Designing a minibinder for a DUF4259 domain-containing protein

A histidine flanked by aspartates marks the binding site on the target, a DUF4259 domain-containing protein from Chryseolinea. The starting design is an 84-residue minibinder that meets it with two helices. All structures and outcomes here are computed predictions, not laboratory measurements.

Target sequence: MGTWAHGNFENDIALDWVGDFEEKPHKAFLEKSIQAVLTPNYIDAHDASMALAALEVVAWANGKPAKDFPNLNIALKPDDLRSKFDRDFYATCNKAVDTVMRPTNNEIMELWEETGELGEWRKVQEDLRKRIQE

Starting binder: NAERIHREIVLTRLDIKDYPRDIPEDAAEIAELQRQIQQAPNDGELQRQYAWYRRKFQMHKARLAAAQARLAELLRQQRAVQAQ

Structure prediction before any mutation:
């Protein structure tokens, strides 16, 4: 219902986030969502889900969308958005992938560990990491 | 089956925690857009954003109610399986 599988768009939080992004399809919105996991001592799954959706848009802008990447109803092409990404932004993105997978103070990891599916979920994020490189 | 029910309980409890956060955030966006529309009533972009957040607000309220009902059903199913 709200979350049904391990893909970064296989949950309602990420799909609602796509709707928000479609209304404000700017690098600043991506960065706001990504930064939200970098500052707190405890990462809730809501913020993690939004950050992962934003990171998947970074991968899409790099020409490497997830297999199940949703159709974006925006006028921008991947290259238009990608042209806004500098070295510091990619560094921030890589830090965020590491942070979302950290072993402690991390609700989304606790969630998938409790269901016994942490390994499947982690594989998705390792694939994402490969696709968000500068 | 018992493992699937447990999984669904875990995921549904997360929804019940998260949607109460979303609802006031949607309401705050709606209120801000209403202020902006007063200053630019014919701005089509503002009108589209307003419609989206209004729809999202109602959708989140409905999802919360549905998640609460789903959790009650899942807990009934779990008790039935445990009694076997």

Every substitution is made in the binder, on the running best, which is initially the starting design.

Round 1. Is p.Val10Ala predicted to strengthen the binder's grip?

Result: No, the predicted grip weakens. Val10, on the first helix, packs against target Glu114 and Thr115, whereas alanine only grazes them and Leu111. In this background the lost packing probably matters. The substitution is dropped.

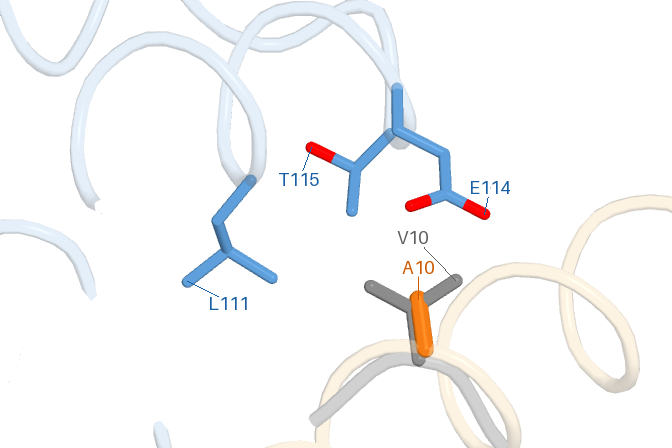
Binder p.Val10Ala beside target Leu111, Glu114 and Thr115, with the old side chain gray, the new one orange and target residues blue. Only one of the repeated predictions is pictured each time, with dashes for its possible hydrogen bonds; the text follows the consensus of the predictions, so the two can differ.

Round 2. Are p.Val10Ile, p.Asp15Asn, p.Arg21Phe and p.Lys56Leu together a predicted help, a hindrance or neither?

Result: A large hindrance, with no reliable bound arrangement. Besides altering Val10, the set replaces Asp15, which hydrogen-bonds to the target's Gly2 backbone. It also removes the charges pairing Arg21 with target Asp44 and Asp47, and Lys56 with target Asp20. Losing those salt bridges may be costly, but no single cause is isolated. All are dropped.

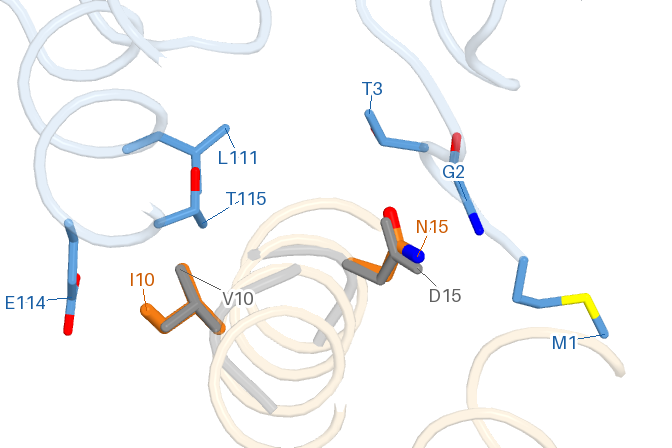
Binder p.Val10Ile and p.Asp15Asn, overlaid on the earlier pose, near target Met1, Gly2, Thr3, Leu111, Glu114 and Thr115.

Round 3. What does p.Asp18Asn do to the complex's predicted strength?

Result: It strengthens it. Asp18, on the first helix, lies against target Ile13 and His46, and asparagine keeps the His46 contact. On the second helix, Gln49, Trp52 and Tyr53 gain contacts with the target's Glu23 backbone, Asp16 and Asp20, respectively. Shedding a negative charge while keeping the shape plausibly suits this acidic surface. The variant becomes the running best.

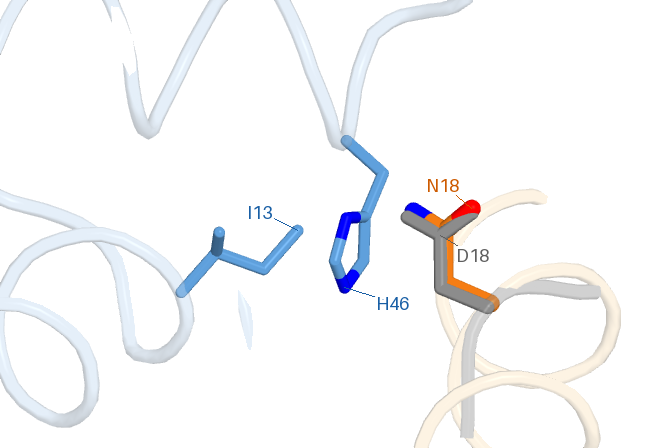
Binder p.Asp18Asn beside target Ile13 and His46.

Round 4. Is the p.Leu11Met variant a stronger predicted binder than the running best?

Result: No, much weaker. Leu11, on the first helix, nestles against target Thr3, Leu111 and Trp112. Methionine misses Leu111, and binder Arg7 loses its hydrogen bond to the target's Trp4 backbone. Despite gains at binder His6 and Val10, this patch seems to need leucine's branched shape. Leucine stays.

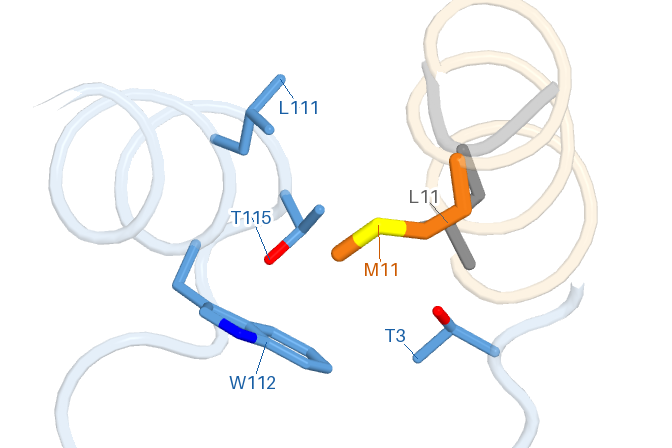
Binder p.Leu11Met among target Thr3, Leu111, Trp112 and Thr115.

Round 5. Would p.Asp22Glu, p.Glu45Arg, p.Arg63Gln and p.Arg70Phe tighten the modelled grip?

Result: No, it loosens greatly. Glu22 keeps the hydrogen bond to target His46. On the second helix, however, Gln63 offers only a hydrogen bond to target Asp12, where arginine formed salt bridges with Asp12 and Asp16. Position 45 loses its faint touch on target Glu23, and position 70 its packing on target Met1. The lost charge pairing is a plausible but unproven cause. The set is discarded.

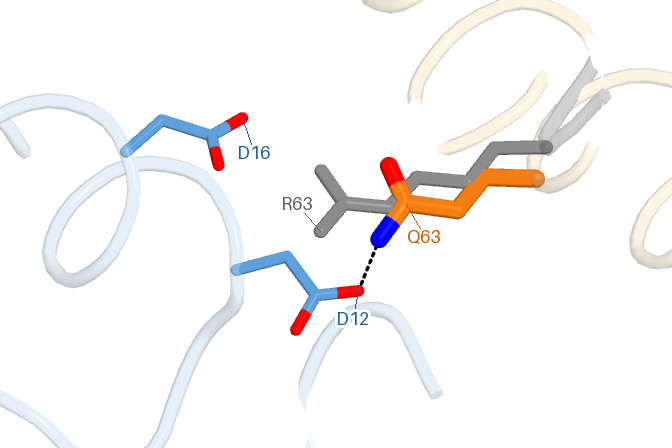
Binder p.Arg63Gln beside target Asp12 and Asp16.

Round 6. What is the predicted verdict on p.Leu11Arg: help, hindrance or neither?

Result: A major hindrance. Arginine gives up leucine's packing and pairs with target Glu117, while binder Arg7 loses both its own bridge to that glutamate and its backbone hydrogen bond. The new charge apparently takes a neighbor's partner and leaves the hydrophobic patch poorly filled. Leucine stays.

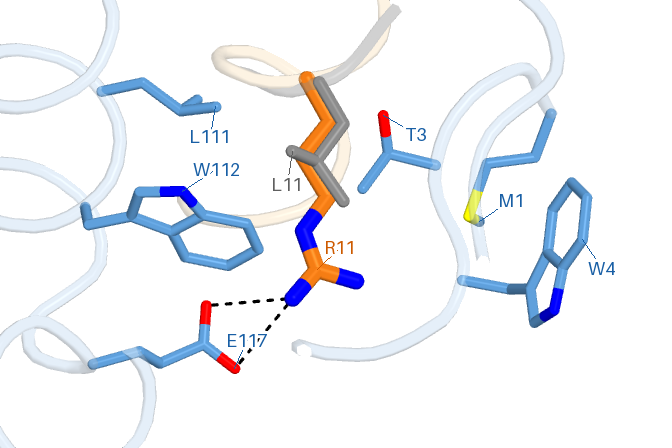
Binder p.Leu11Arg near target Met1, Thr3, Trp4, Leu111, Trp112 and Glu117.

Round 7. What do p.Val10Trp, p.Gln49Tyr, p.Tyr53Asn and p.Met59Lys do to computed binding?

Result: They weaken it. Trp10 keeps target Glu114 but loses Thr115, and binder Leu11 slips off target Trp112. Tyr49 packs on target Glu23 and Lys24 without glutamine's backbone hydrogen bond, and Asn53 loses tyrosine's hold on target Asp20. Lys59 gains a salt bridge to target Asp16, but the losses seem to outweigh it. None is kept.

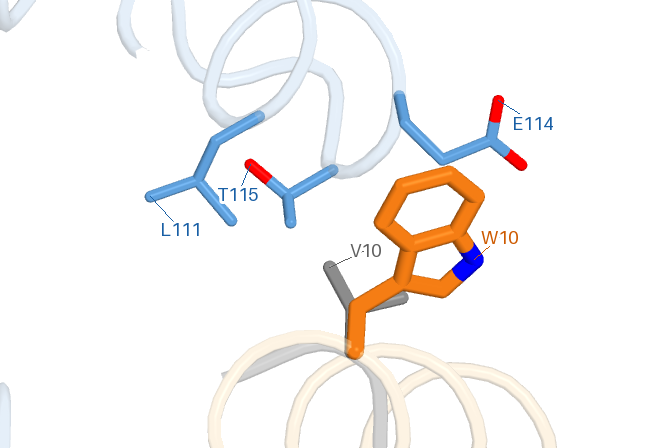
Binder p.Val10Trp beside target Leu111, Glu114 and Thr115.

Round 8. Is the p.Asp22Tyr variant expected to outbind the running best?

Result: No, it is expected to be far weaker. Tyrosine preserves this first-helix position's hydrogen bond to target His46 and packs against it too. Yet binder Asn18 loses His46, Leu11 loses target Leu111, and Gln49 loses its backbone hydrogen bond. The bulky ring may shift how the binder sits. Aspartate stays.

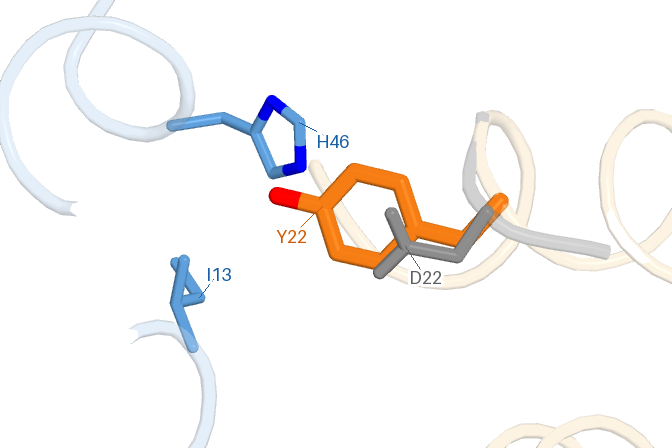
Binder p.Asp22Tyr beside target Ile13 and His46.

Round 9. Would p.Arg7Ile, p.Leu11Ala, p.Arg21Gln and p.Tyr53Thr improve the predicted grip?

Result: No, it weakens sharply, and the binder cannot be placed with confidence. The set removes the arginines that pair with target Glu117, Asp44 and Asp47, trims the leucine on target Trp112, and shortens the side chain reaching target Asp20. Any of these could contribute. All are dropped.

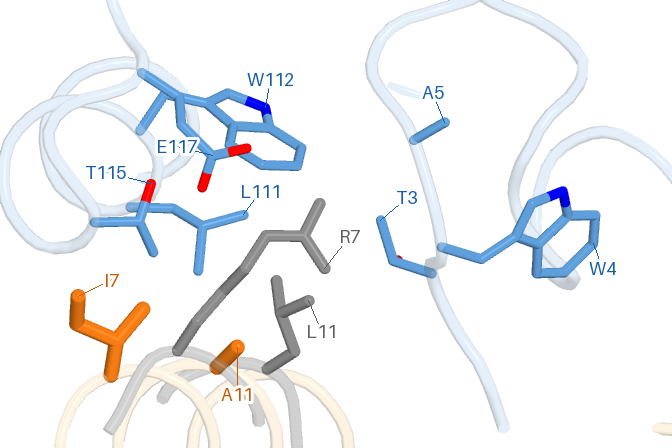
Binder p.Arg7Ile and p.Leu11Ala, overlaid on the earlier pose, near target Thr3, Trp4, Ala5, Leu111, Trp112, Thr115 and Glu117.

Round 10. Is p.Arg21Trp predicted to help, hinder or do neither?

Result: It hinders. Arg21, on the first helix, rests on target His46 while bridging to Asp44 and Asp47. Tryptophan packs on Asp44 and His46 and hydrogen-bonds to the histidine, but carries no charge. Binder Gln49 also lets go of target Glu23. Packing appears a poor replacement for these salt bridges, and arginine stays.

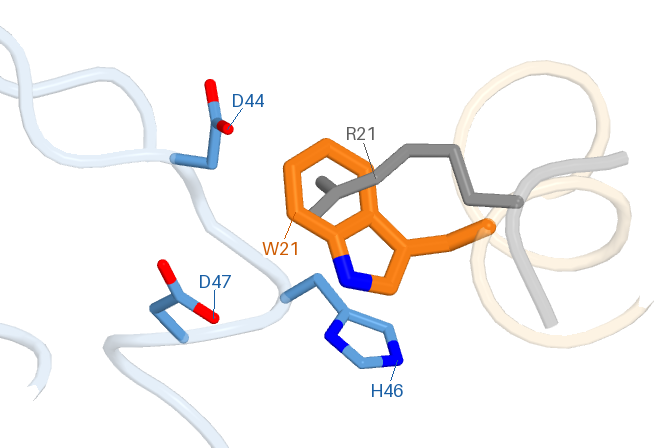
Binder p.Arg21Trp beside target Asp44, His46 and Asp47.

Round 11. How does p.Arg7Trp affect the modelled strength of the complex?

Result: It weakens it greatly. Arg7, on the first helix, links the target's Trp4 backbone to Glu117 and packs on Thr115. Tryptophan retains only Thr115, and binder Leu11 loses target Leu111 and Trp112. Arginine's polar bonds probably help seat that leucine. The substitution is dropped.

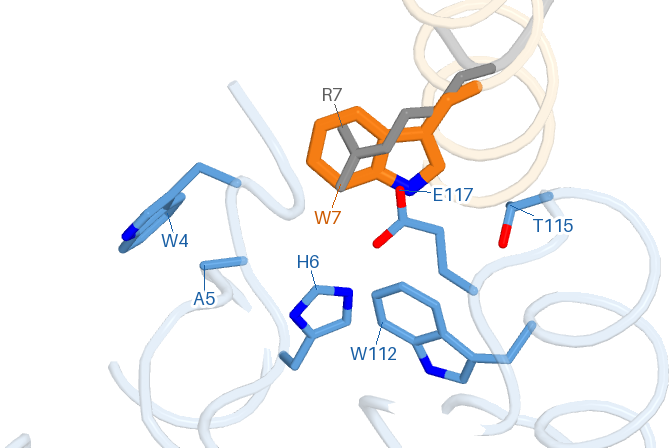
Binder p.Arg7Trp near target Trp4, Ala5, His6, Trp112, Thr115 and Glu117.

Round 12. Is the p.Met59Tyr variant a stronger predicted binder than the running best?

Result: No, far weaker, with no dependable docking. Met59, on the second helix, merely brushes target Asp16, so its contacts do not explain the drop. Methionine stays.

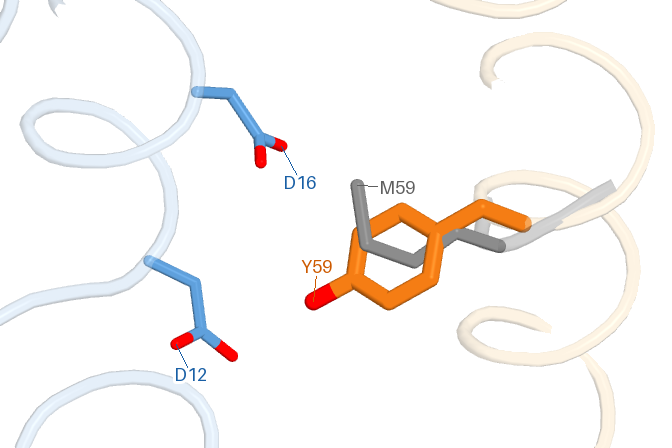
Binder p.Met59Tyr near target Asp12 and Asp16.

Round 13. Would p.Val10Ala, p.Asp15Ser, p.Lys17Pro and p.Glu45Tyr strengthen the computed grip?

Result: No, it is much weaker, and the binder's position becomes uncertain. The set shortens the side chains facing target Glu114 and Gly2, puts a ring near target Glu23, and removes the lysine paired with target Glu107. Proline may also distort the first helix, though the effects cannot be separated. None is kept.

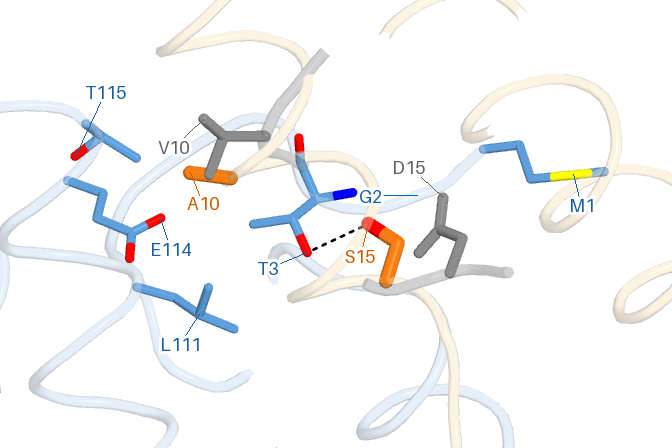
Binder p.Asp15Ser and p.Val10Ala near target Met1, Gly2, Thr3, Leu111, Glu114 and Thr115.

Round 14. Is p.Trp52Arg a predicted help, a hindrance or neither?

Result: A help. Trp52, on the second helix, lies across target Asp16, Gly19 and Glu23 and hydrogen-bonds to Asp20. Arginine forms salt bridges with Asp20 and Glu23 and hydrogen-bonds to the Gly19 backbone. A long, positive side chain seems to suit this acidic helix better than a ring, even though binder Glu45 now sits near the like-charged target Glu23. The variant becomes the running best.

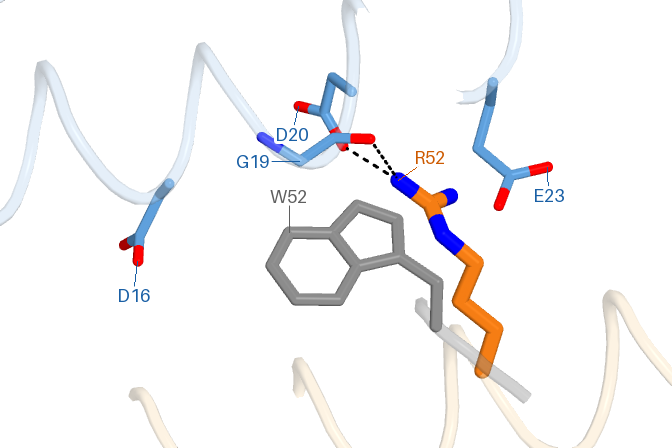
Binder p.Trp52Arg beside target Asp16, Gly19, Asp20 and Glu23.

Round 15. What does p.Asn42Gly do to predicted binding?

Result: Nothing notable. Position 42 lies in a binder loop, and neither residue makes lasting contact with the target. The running best is unchanged.

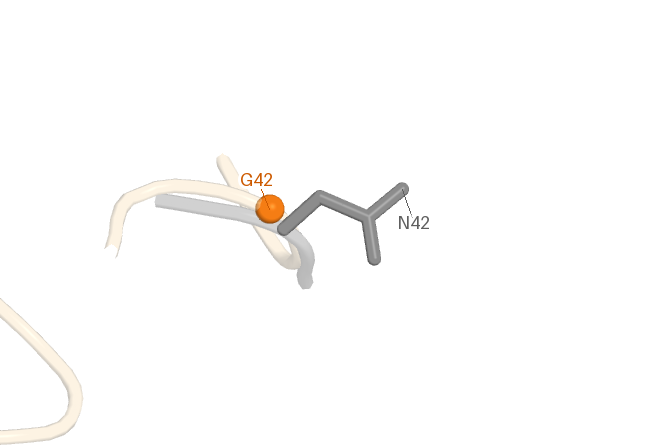
Binder p.Asn42Gly, with no target residue close enough to draw.

Round 16. Is a variant with p.Val10Ala, p.Leu14Val, p.Pro20Lys and p.Asn42Gly predicted to bind more strongly than the running best?

Result: Yes, more strongly. Ala10 keeps target Glu114 but loses Thr115, and Val14 keeps target Leu111 but loses Ala45 and Glu107. Lys20 and Gly42 make no sustained target contact. Meanwhile, binder His6 gains packing on target Glu114, and Asp15 gains hydrogen bonds to the side chain and backbone of target Thr3. Smaller side chains and the removal of a proline may let the first helix settle differently, but no one substitution can take the credit. Alanine at position 10 hurt by itself in round 1, so context appears to matter. All four are kept.

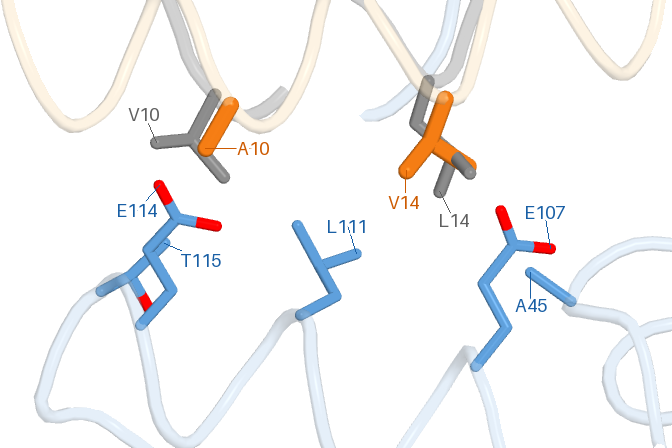
Binder p.Leu14Val and p.Val10Ala near target Ala45, Glu107, Leu111, Glu114 and Thr115.

This variant is the best overall, with a confidently modelled interface and far better predicted binding than the start. It carries p.Val10Ala, p.Leu14Val, p.Asp18Asn, p.Pro20Lys, p.Asn42Gly and p.Trp52Arg.

Final binder: NAERIHREIALTRVDIKNYKRDIPEDAAEIAELQRQIQQAPGDGELQRQYARYRRKFQMHKARLAAAQARLAELLRQQRAVQAQ

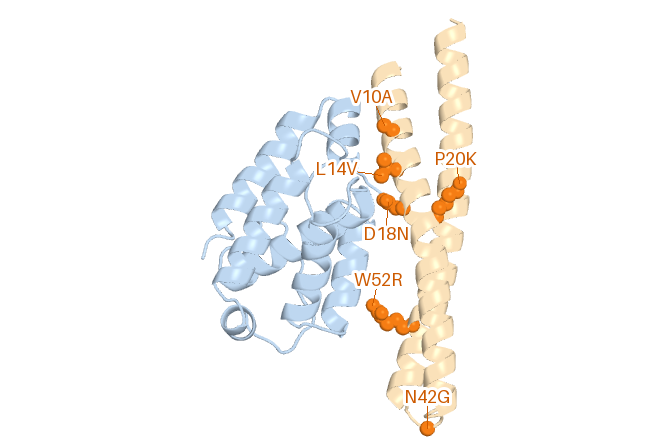
The whole final complex, with the target pale blue, the binder pale orange and side chains that differ from the start as orange spheres.

The predictions favor a binder that surrounds one well-fitted leucine with well-placed positive charges. On the first helix, Leu11 fills the target's Thr3, Leu111 and Trp112 patch, Arg7 holds target Glu117 and the Trp4 backbone, and Arg21 spans target Asp44 and Asp47. Lys17 pairs with target Glu107, and Asp15 hydrogen-bonds to target Thr3. Beside target His46, compact polar side chains are favored: neutral Asn18 and the hydrogen-bonding Asp22. On the second helix, arginine is preferred to tryptophan at position 52, joining Arg48, Lys56, His60 and Arg63 along the target's acidic stripe of Asp12, Asp16, Asp20 and Glu23.

The predictions disfavor methionine or arginine at binder position 11, tryptophan at 7 or 21, and tyrosine at 22 or 59. Small side chains at 10 and 14 are favored only as part of the final combination.